Mutational analysis of a minibinder against a CesT family protein

The surface covered by the binder consisted of β-strands and adjoining loops of a Tir chaperone (CesT) family protein from Succinivibrio dextrinosolvens. It combined nonpolar side chains on the strands with several acidic ones, many of them in the loops. All structures and binding effects described here were computed, not measured.

Target sequence: MSLFENIMKDFSEETNLEVKIESDNSCAFEFEDLLIVLQYRQAADDIVMFCPLSDPEKIPVFSKEVLYKALSLSFNGEGTGGNFIGISEGALILSRIIPIEQLDGKKLMKILSEFSDKAVFIRDVLKDVYSISKGDEDLGTRDSAKSSVASSLMDVLPV

Starting 90-residue minibinder: MSEEEKEEKLSPEEAKKKLKEILEMDDAEKIKEALEEKGYSVIFQSENNGKKSFIFKKKGSPTLQFVLIKADKKTGKLIRAAIYIIKEIQ

Folding the sequences together gives this model.
Amino acid sequence: MSLFENIMKDFSEETNLEVKIESDNSCAFEFEDLLIVLQYRQAADDIVMFCPLSDPEKIPVFSKEVLYKALSLSFNGEGTGGNFIGISEGALILSRIIPIEQLDGKKLMKILSEFSDKAVFIRDVLKDVYSISKGDEDLGTRDSAKSSVASSLMDVLPV
Amino acid sequence: MSEEEKEEKLSPEEAKKKLKEILEMDDAEKIKEALEEKGYSVIFQSENNGKKSFIFKKKGSPTLQFVLIKADKKTGKLIRAAIYIIKEIQ
């Protein structure tokens, strides 16, 4: 049994997740409503952990405001917790490289917890940025039929 | 050569469109069967708070292709779905 297989077995016991390693040395699971993918890279002898940051159906892949914010968060690593933000096949992806030496299931669980907290934070920031830009664009499409007295009111604010 | 290449080499956007049509079935078991016919297999599933989650992975693909669905356990009705295509990590 490889070191990677042992680590994932230990991790599965720690988390009560039924995580299975695929023939391409990858595995995936859901954690905190995130798709988490781990892939062992034999040549580098490390694990890449990654997850999509956006649901493409809710945040368009090439929103200027979303992309600008993602790059801004990446500038000094603070906004990403030292993880990488990238684009793969039209999705924003958070990733981290984890050396396998001296890694065990408990350490991997701690890394996952920190990674997922940052992923949720970034996703929420990007969602807010998109919602503000979309609210401005959608202002003219609001139905005001039920509030005809509000047709000229000043309480119409961007959402 | 070109006909087979055309039909088998959909862009990521075209592949997502066809998967979205499957997800419109709004029933987890029907979606699972349709995805399995398209070369996906369930690699992870869980139950929590009356909901079932499934992660499907495309078999034999050089890219990492996943479909995630979450459905009501009792009715099988779809709650959430997402399609992810990710380049292979080197």

The binder met this surface with four strands, one helix and its C-terminal loop. Each design was made from and compared with the baseline, the best design up to that point, which was initially the starting sequence. All mutations were in the binder, and residues belong to the binder unless identified as the target's.

Design 1 carried I43L in strand 1, where the isoleucine lay against target E22 and A28. The mutation was predicted to weaken binding and was dropped. Leucine still reached target E22, but neither it nor F66 packed against target A28. A β-branched side chain, which suits a strand, may have fitted this site better.

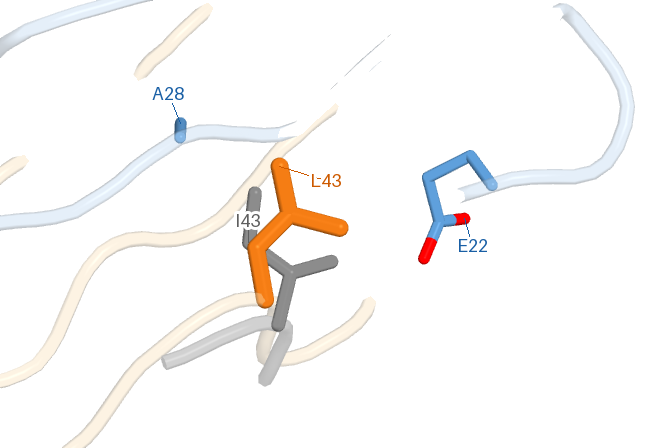
I43L beside target E22 and A28, with the old side chain in gray, the new one in orange and target residues in blue. In every panel, a dashed line is a polar contact in that particular model; only those that persist from model to model count as bonds in the text.

Design 2 introduced I85N in strand 4, at a residue resting on target E89. Predicted binding was essentially unchanged, and the baseline stood. Asparagine made the same contact, suggesting that it did not require a hydrophobic side chain.

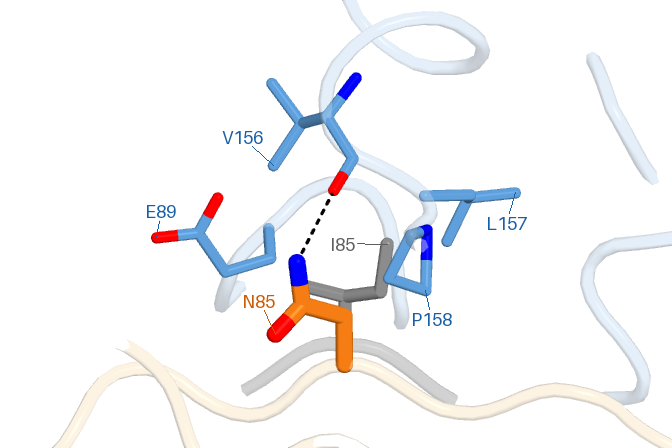
I85N with target E89, V156, L157 and P158.

In design 3, R80N replaced a strand 4 arginine that only grazed target D33. The calculation showed no clear preference, so arginine stayed. Asparagine made marginal contact with target K58 and P158. Elsewhere, L68 and Y84 gained packing against target L35 and P56, respectively, while K87 lost its packing against target E89, shifts that may have offset one another.

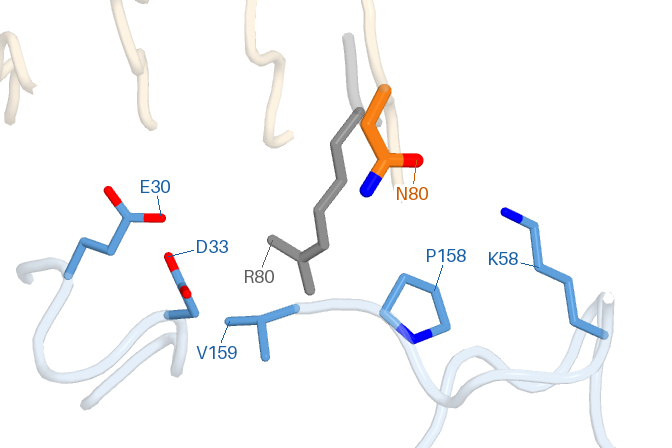
R80N with target E30, D33, K58 and P158.

Design 4 combined F44A/K58R/K70E. F44 in strand 1 covered target L17, F29 and E30, K58 had no stable partner on the target, and K70 in strand 3 formed salt bridges with target E30 and D33. This design was expected to be a weaker binder and was set aside. A44 scarcely reached the target, and neither R58 nor E70 engaged it, although R80 gained a salt bridge to target E30. Losing the aromatic ring and placing a carboxylate near acidic residues were both plausible causes.

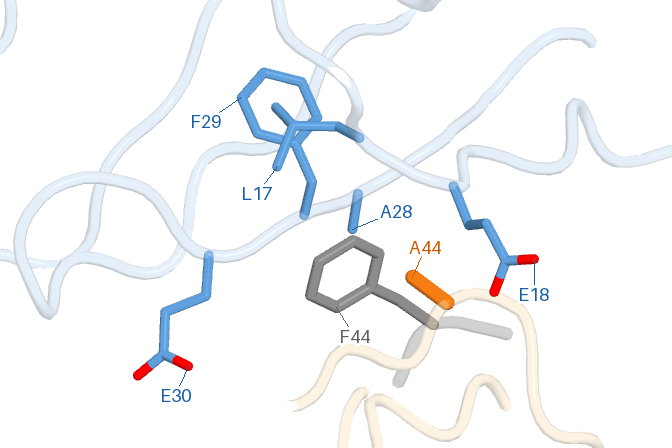
F44A with target L17, E18, A28, F29 and E30.

Design 5 made the mutation L68Q in strand 3, where leucine lightly touched target E30 and L35. It was predicted to improve binding and became the baseline. Glutamine formed hydrogen bonds to target E30 and the backbone of target D33. An amide probably suited this polar site better than a loosely packed leucine, outweighing the loss of contact between F66 and target A28.

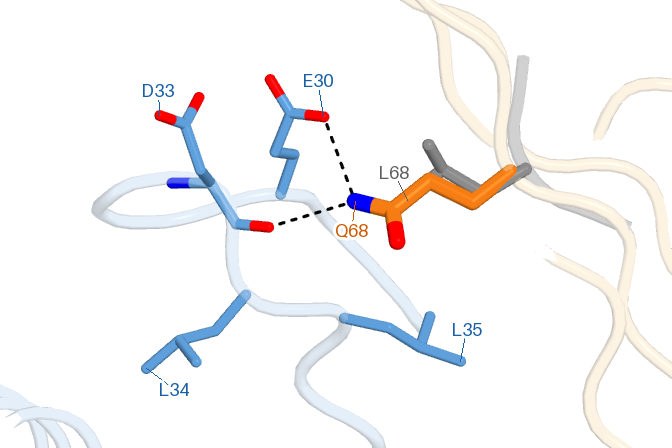
L68Q with target E30, D33, L34 and L35.

Design 6 carried L19A/F66Y/I86F. L19 in helix 1 had no persistent target contact, F66 in strand 3 lay on target L35 and V37, and I86 in strand 4 lay on target F50 and I93. The combination was favored by the calculation, and all three mutations were carried forward. Both strand positions kept their partners, with Y66 adding target A28 and F86 adding target L35 and P52. A19 stayed off the interface, and L64 lost contact with target F50. Fuller coverage of the nonpolar patch was a likely explanation, although no single mutation could be credited.

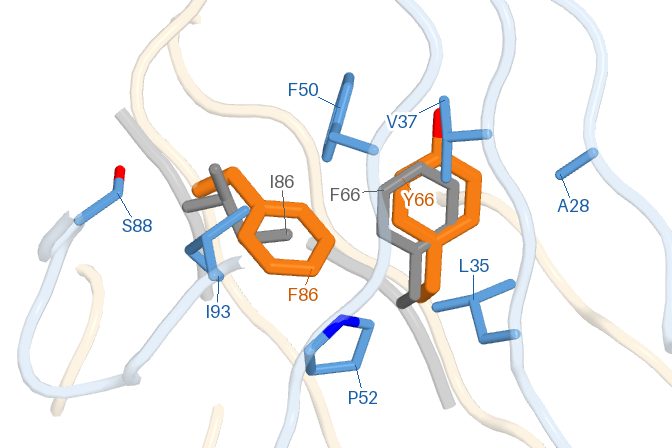
I86F and F66Y with target A28, L35, V37, F50, P52 and I93.

Design 7 comprised F44A/I85L/K87R. F44 contacted target L17, F29 and E30, I85 and K87 both touched target E89, and K87 made a backbone hydrogen bond to target S88. These mutations were predicted to impair binding and were not kept. L85 and R87 preserved the earlier contacts, whereas A44 retained only target F29, and I55 lost its packing against target A28 and E30. As in design 4, removal of the ring was a likely cause, but it was not tested alone.

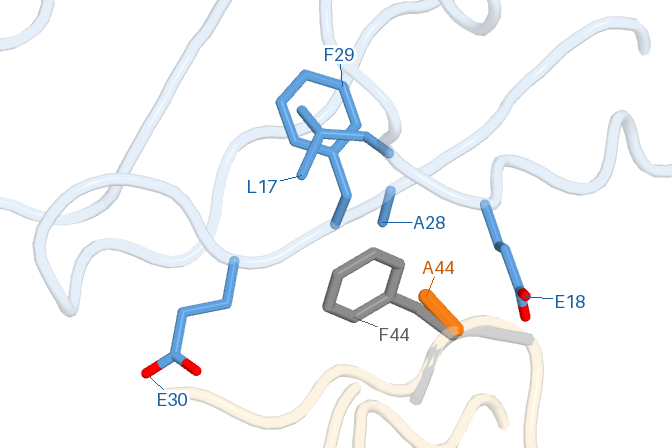
F44A shown against target L17, E18, A28, F29 and E30.

In design 8, F86T changed the residue spanning target L35, F50, P52 and I93. It was disfavored by the calculation, and phenylalanine was retained. Threonine only brushed target F50, S88, E89 and I93, and K20 no longer packed against target E57. The small, polar side chain apparently could not cover this hydrophobic patch.

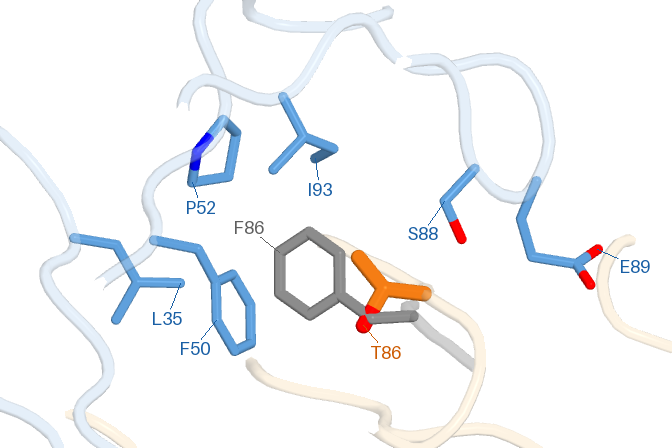
F86T with target L35, F50, P52 and I93.

Design 9 introduced E33K/I43V/G60V/I85L. E33 and G60 made no lasting target contact, I43 touched target E22 and A28, and I85 touched target E89. The resulting protein was expected to be a stronger binder and became the baseline. K33 and V60 remained out of contact, V43 kept only target E22, L85 stayed on target E89, and T63 newly packed against that glutamate. These small changes did not clearly explain the gain or identify its source.

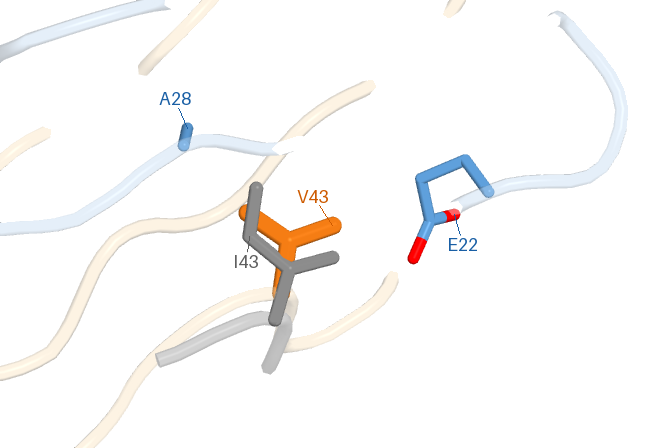
I43V with target E22 and A28.

Design 10 placed I89T in the C-terminal loop, where isoleucine now lay against target Q39, R41, V48 and F50. Little change in binding was predicted, and the baseline was kept. Threonine retained only a glancing contact with target Q39, which suggested that the packing of this loop residue contributed little.

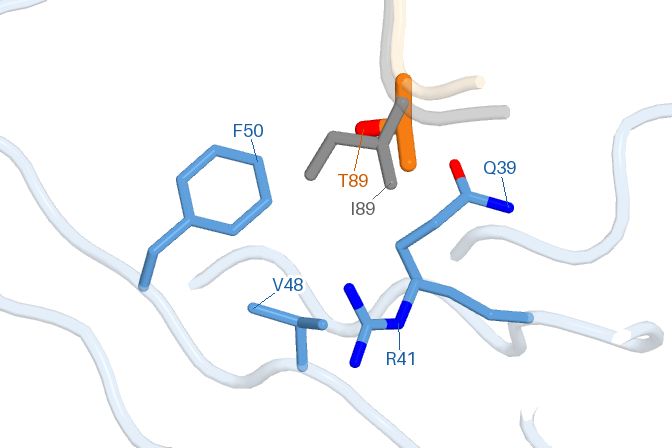
I89T with target Q39, R41, V48 and F50.

In design 11, Q90P altered the C-terminal residue, which hardly reached target R41. The mutation was neutral in the calculation and was not adopted. Proline made the same faint contact, consistent with a peripheral role for the chain end.

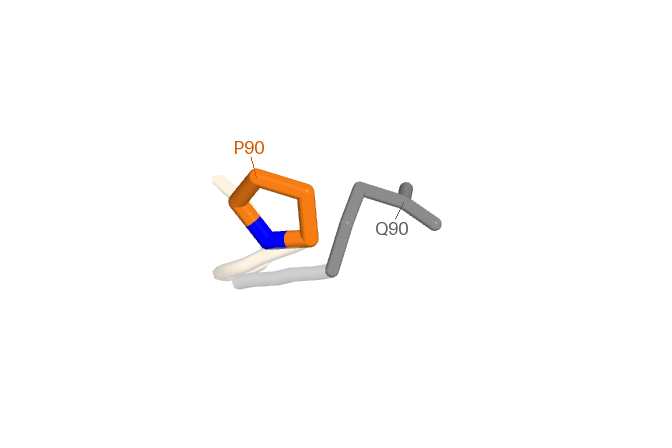
Q90P, with no target residue near enough to be drawn.

Design 12 carried L85H, at the strand 4 leucine lying on target E89. It was expected to bind about as well as the baseline, which remained in place. Histidine kept that contact, while I89 lost its contact with target V48. Together with I85N, this suggested that position 85 tolerated varied chemistry.

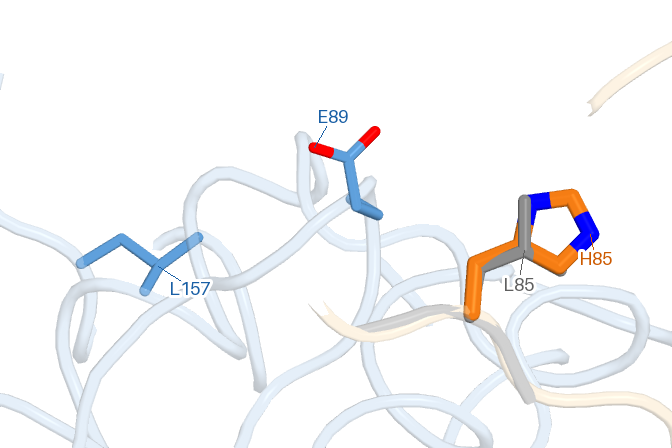
L85H with target E89 and L157.

Design 13 introduced I55Y in strand 2, where isoleucine sat against target A28, F29, E30 and L35. The mutation was predicted to weaken binding and was discarded. Tyrosine packed against target E30 and L35 and formed a hydrogen bond to that glutamate. However, S53 and Q68 lost their hydrogen bonds to target E30, and Q68 also lost its bond to the backbone of target D33. The bulky ring probably disrupted a polar network worth more than its own new bond.

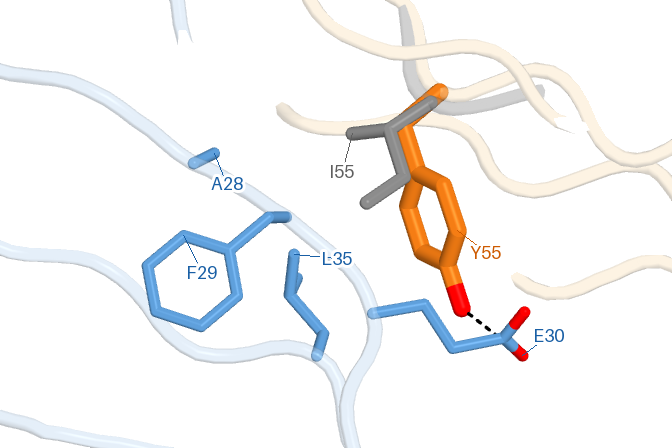
I55Y with target A28, F29, E30 and L35.

Design 14 combined F44Y/K70Y/R80Y/I83T. In the baseline, F44 covered target L17, F29 and E30, K70 paired with target E30 and D33, R80 packed and formed a salt bridge with target D33, and I83 grazed target P56. The set was neither favored nor disfavored by the calculation and was not carried forward. Y44 kept target F29 and E30, Y70 lay on target D33, and Y80 and T83 only skimmed target K58 and P56, respectively. The salt bridges from positions 70 and 80 disappeared, as did one between K16 and target E57, but K51 gained one with target D33. That replacement and the ring retained at position 44 may have limited the cost.

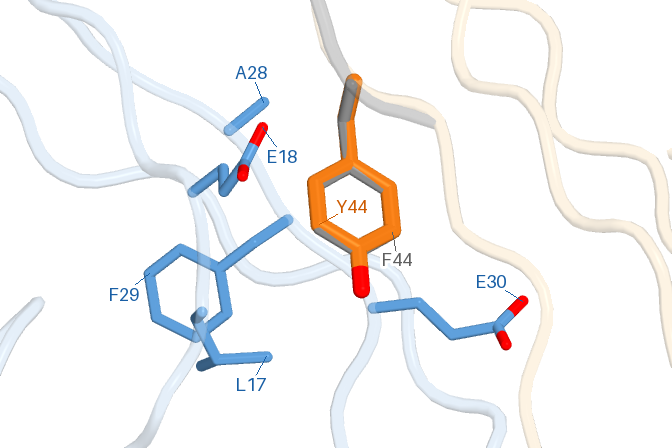
F44Y with target L17, E18, A28, F29 and E30.

Design 15 carried I55V, at the isoleucine contacting target A28, F29, E30 and L35. Predicted binding stayed about the same, and isoleucine was kept. Valine packed only against target L35, and I89 lost contact with target V48, but the hydrogen bonds of S53 and Q68 survived. Comparison with I55Y suggested that leaving room for those bonds mattered more than extensive packing.

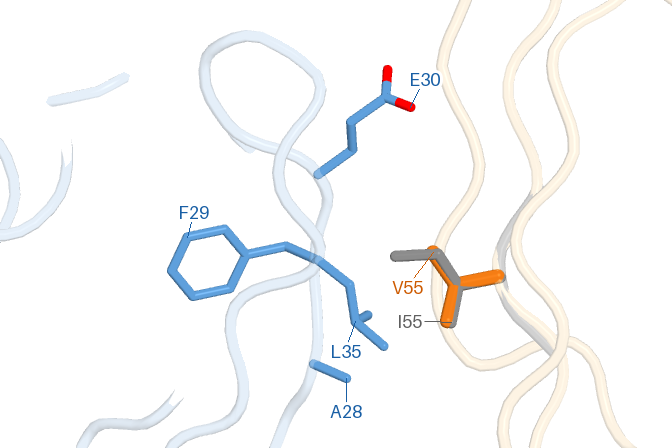
I55V with target A28, F29, E30 and L35.

In design 16, V43T replaced the valine resting on target E22. No appreciable effect on binding was predicted, and the baseline stood. Threonine exchanged the packing contact for a hydrogen bond to the same glutamate. Its similar, β-branched shape may explain why it was tolerated where leucine was not.

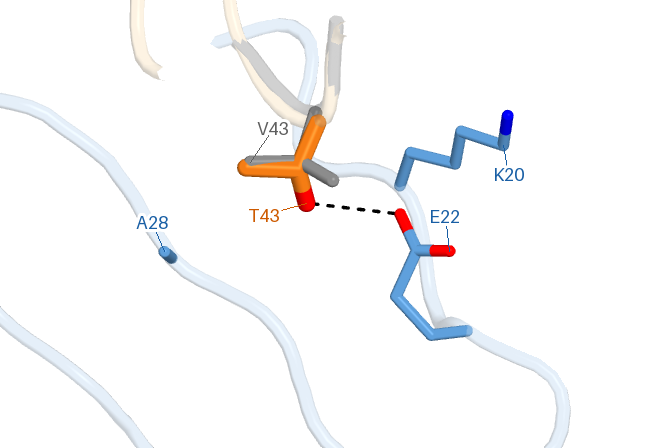
V43T with target K20, E22 and A28.

The best design overall was design 9, which differed from the start by L19A/E33K/I43V/G60V/F66Y/L68Q/I85L/I86F. It was expected to be a far stronger binder than the starting protein, and its interface was predicted with confidence.

Its sequence was: MSEEEKEEKLSPEEAKKKAKEILEMDDAEKIKKALEEKGYSVVFQSENNGKKSFIFKKKVSPTLQYVQIKADKKTGKLIRAAIYLFKEIQ

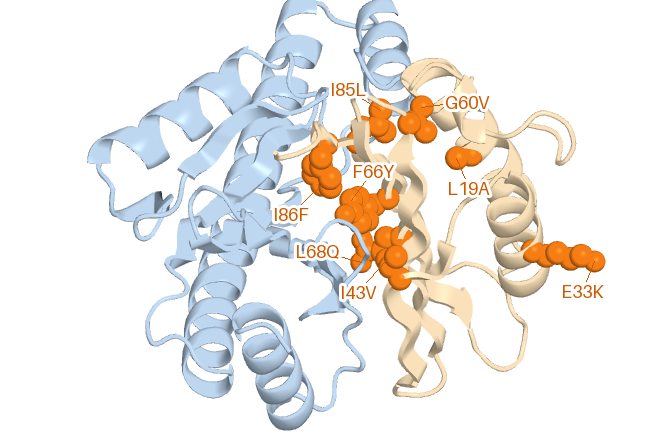
The whole final complex, with the target in pale blue, the binder in pale orange and side chains that differ from the start as orange spheres.

Taken together, the predictions favored a binder that covered the target's nonpolar strand surface with aromatic side chains. F86 lay over target L35, F50, P52 and I93, accompanied by Y66 over target A28, L35 and V37 and by Y84, which was never varied. F44 covered target L17, F29 and E30, and tyrosine appeared acceptable there. Around target E30 and D33, the predictions favored a hydrogen-bonding glutamine at position 68, in a network with S53, K70 and R80, although the two basic residues could be replaced in a design where K51 supplied a salt bridge.

Compact, β-branched side chains suited positions 43 and 55, whereas positions 85, 89 and 90 tolerated the substitutions tried. The calculations argued against leucine at position 43, a bulky ring at position 55 and a small polar residue at position 86. On the less direct evidence of combined mutations, they also argued against removing the ring at position 44 or placing a negative charge at position 70, beside the target's acidic residues.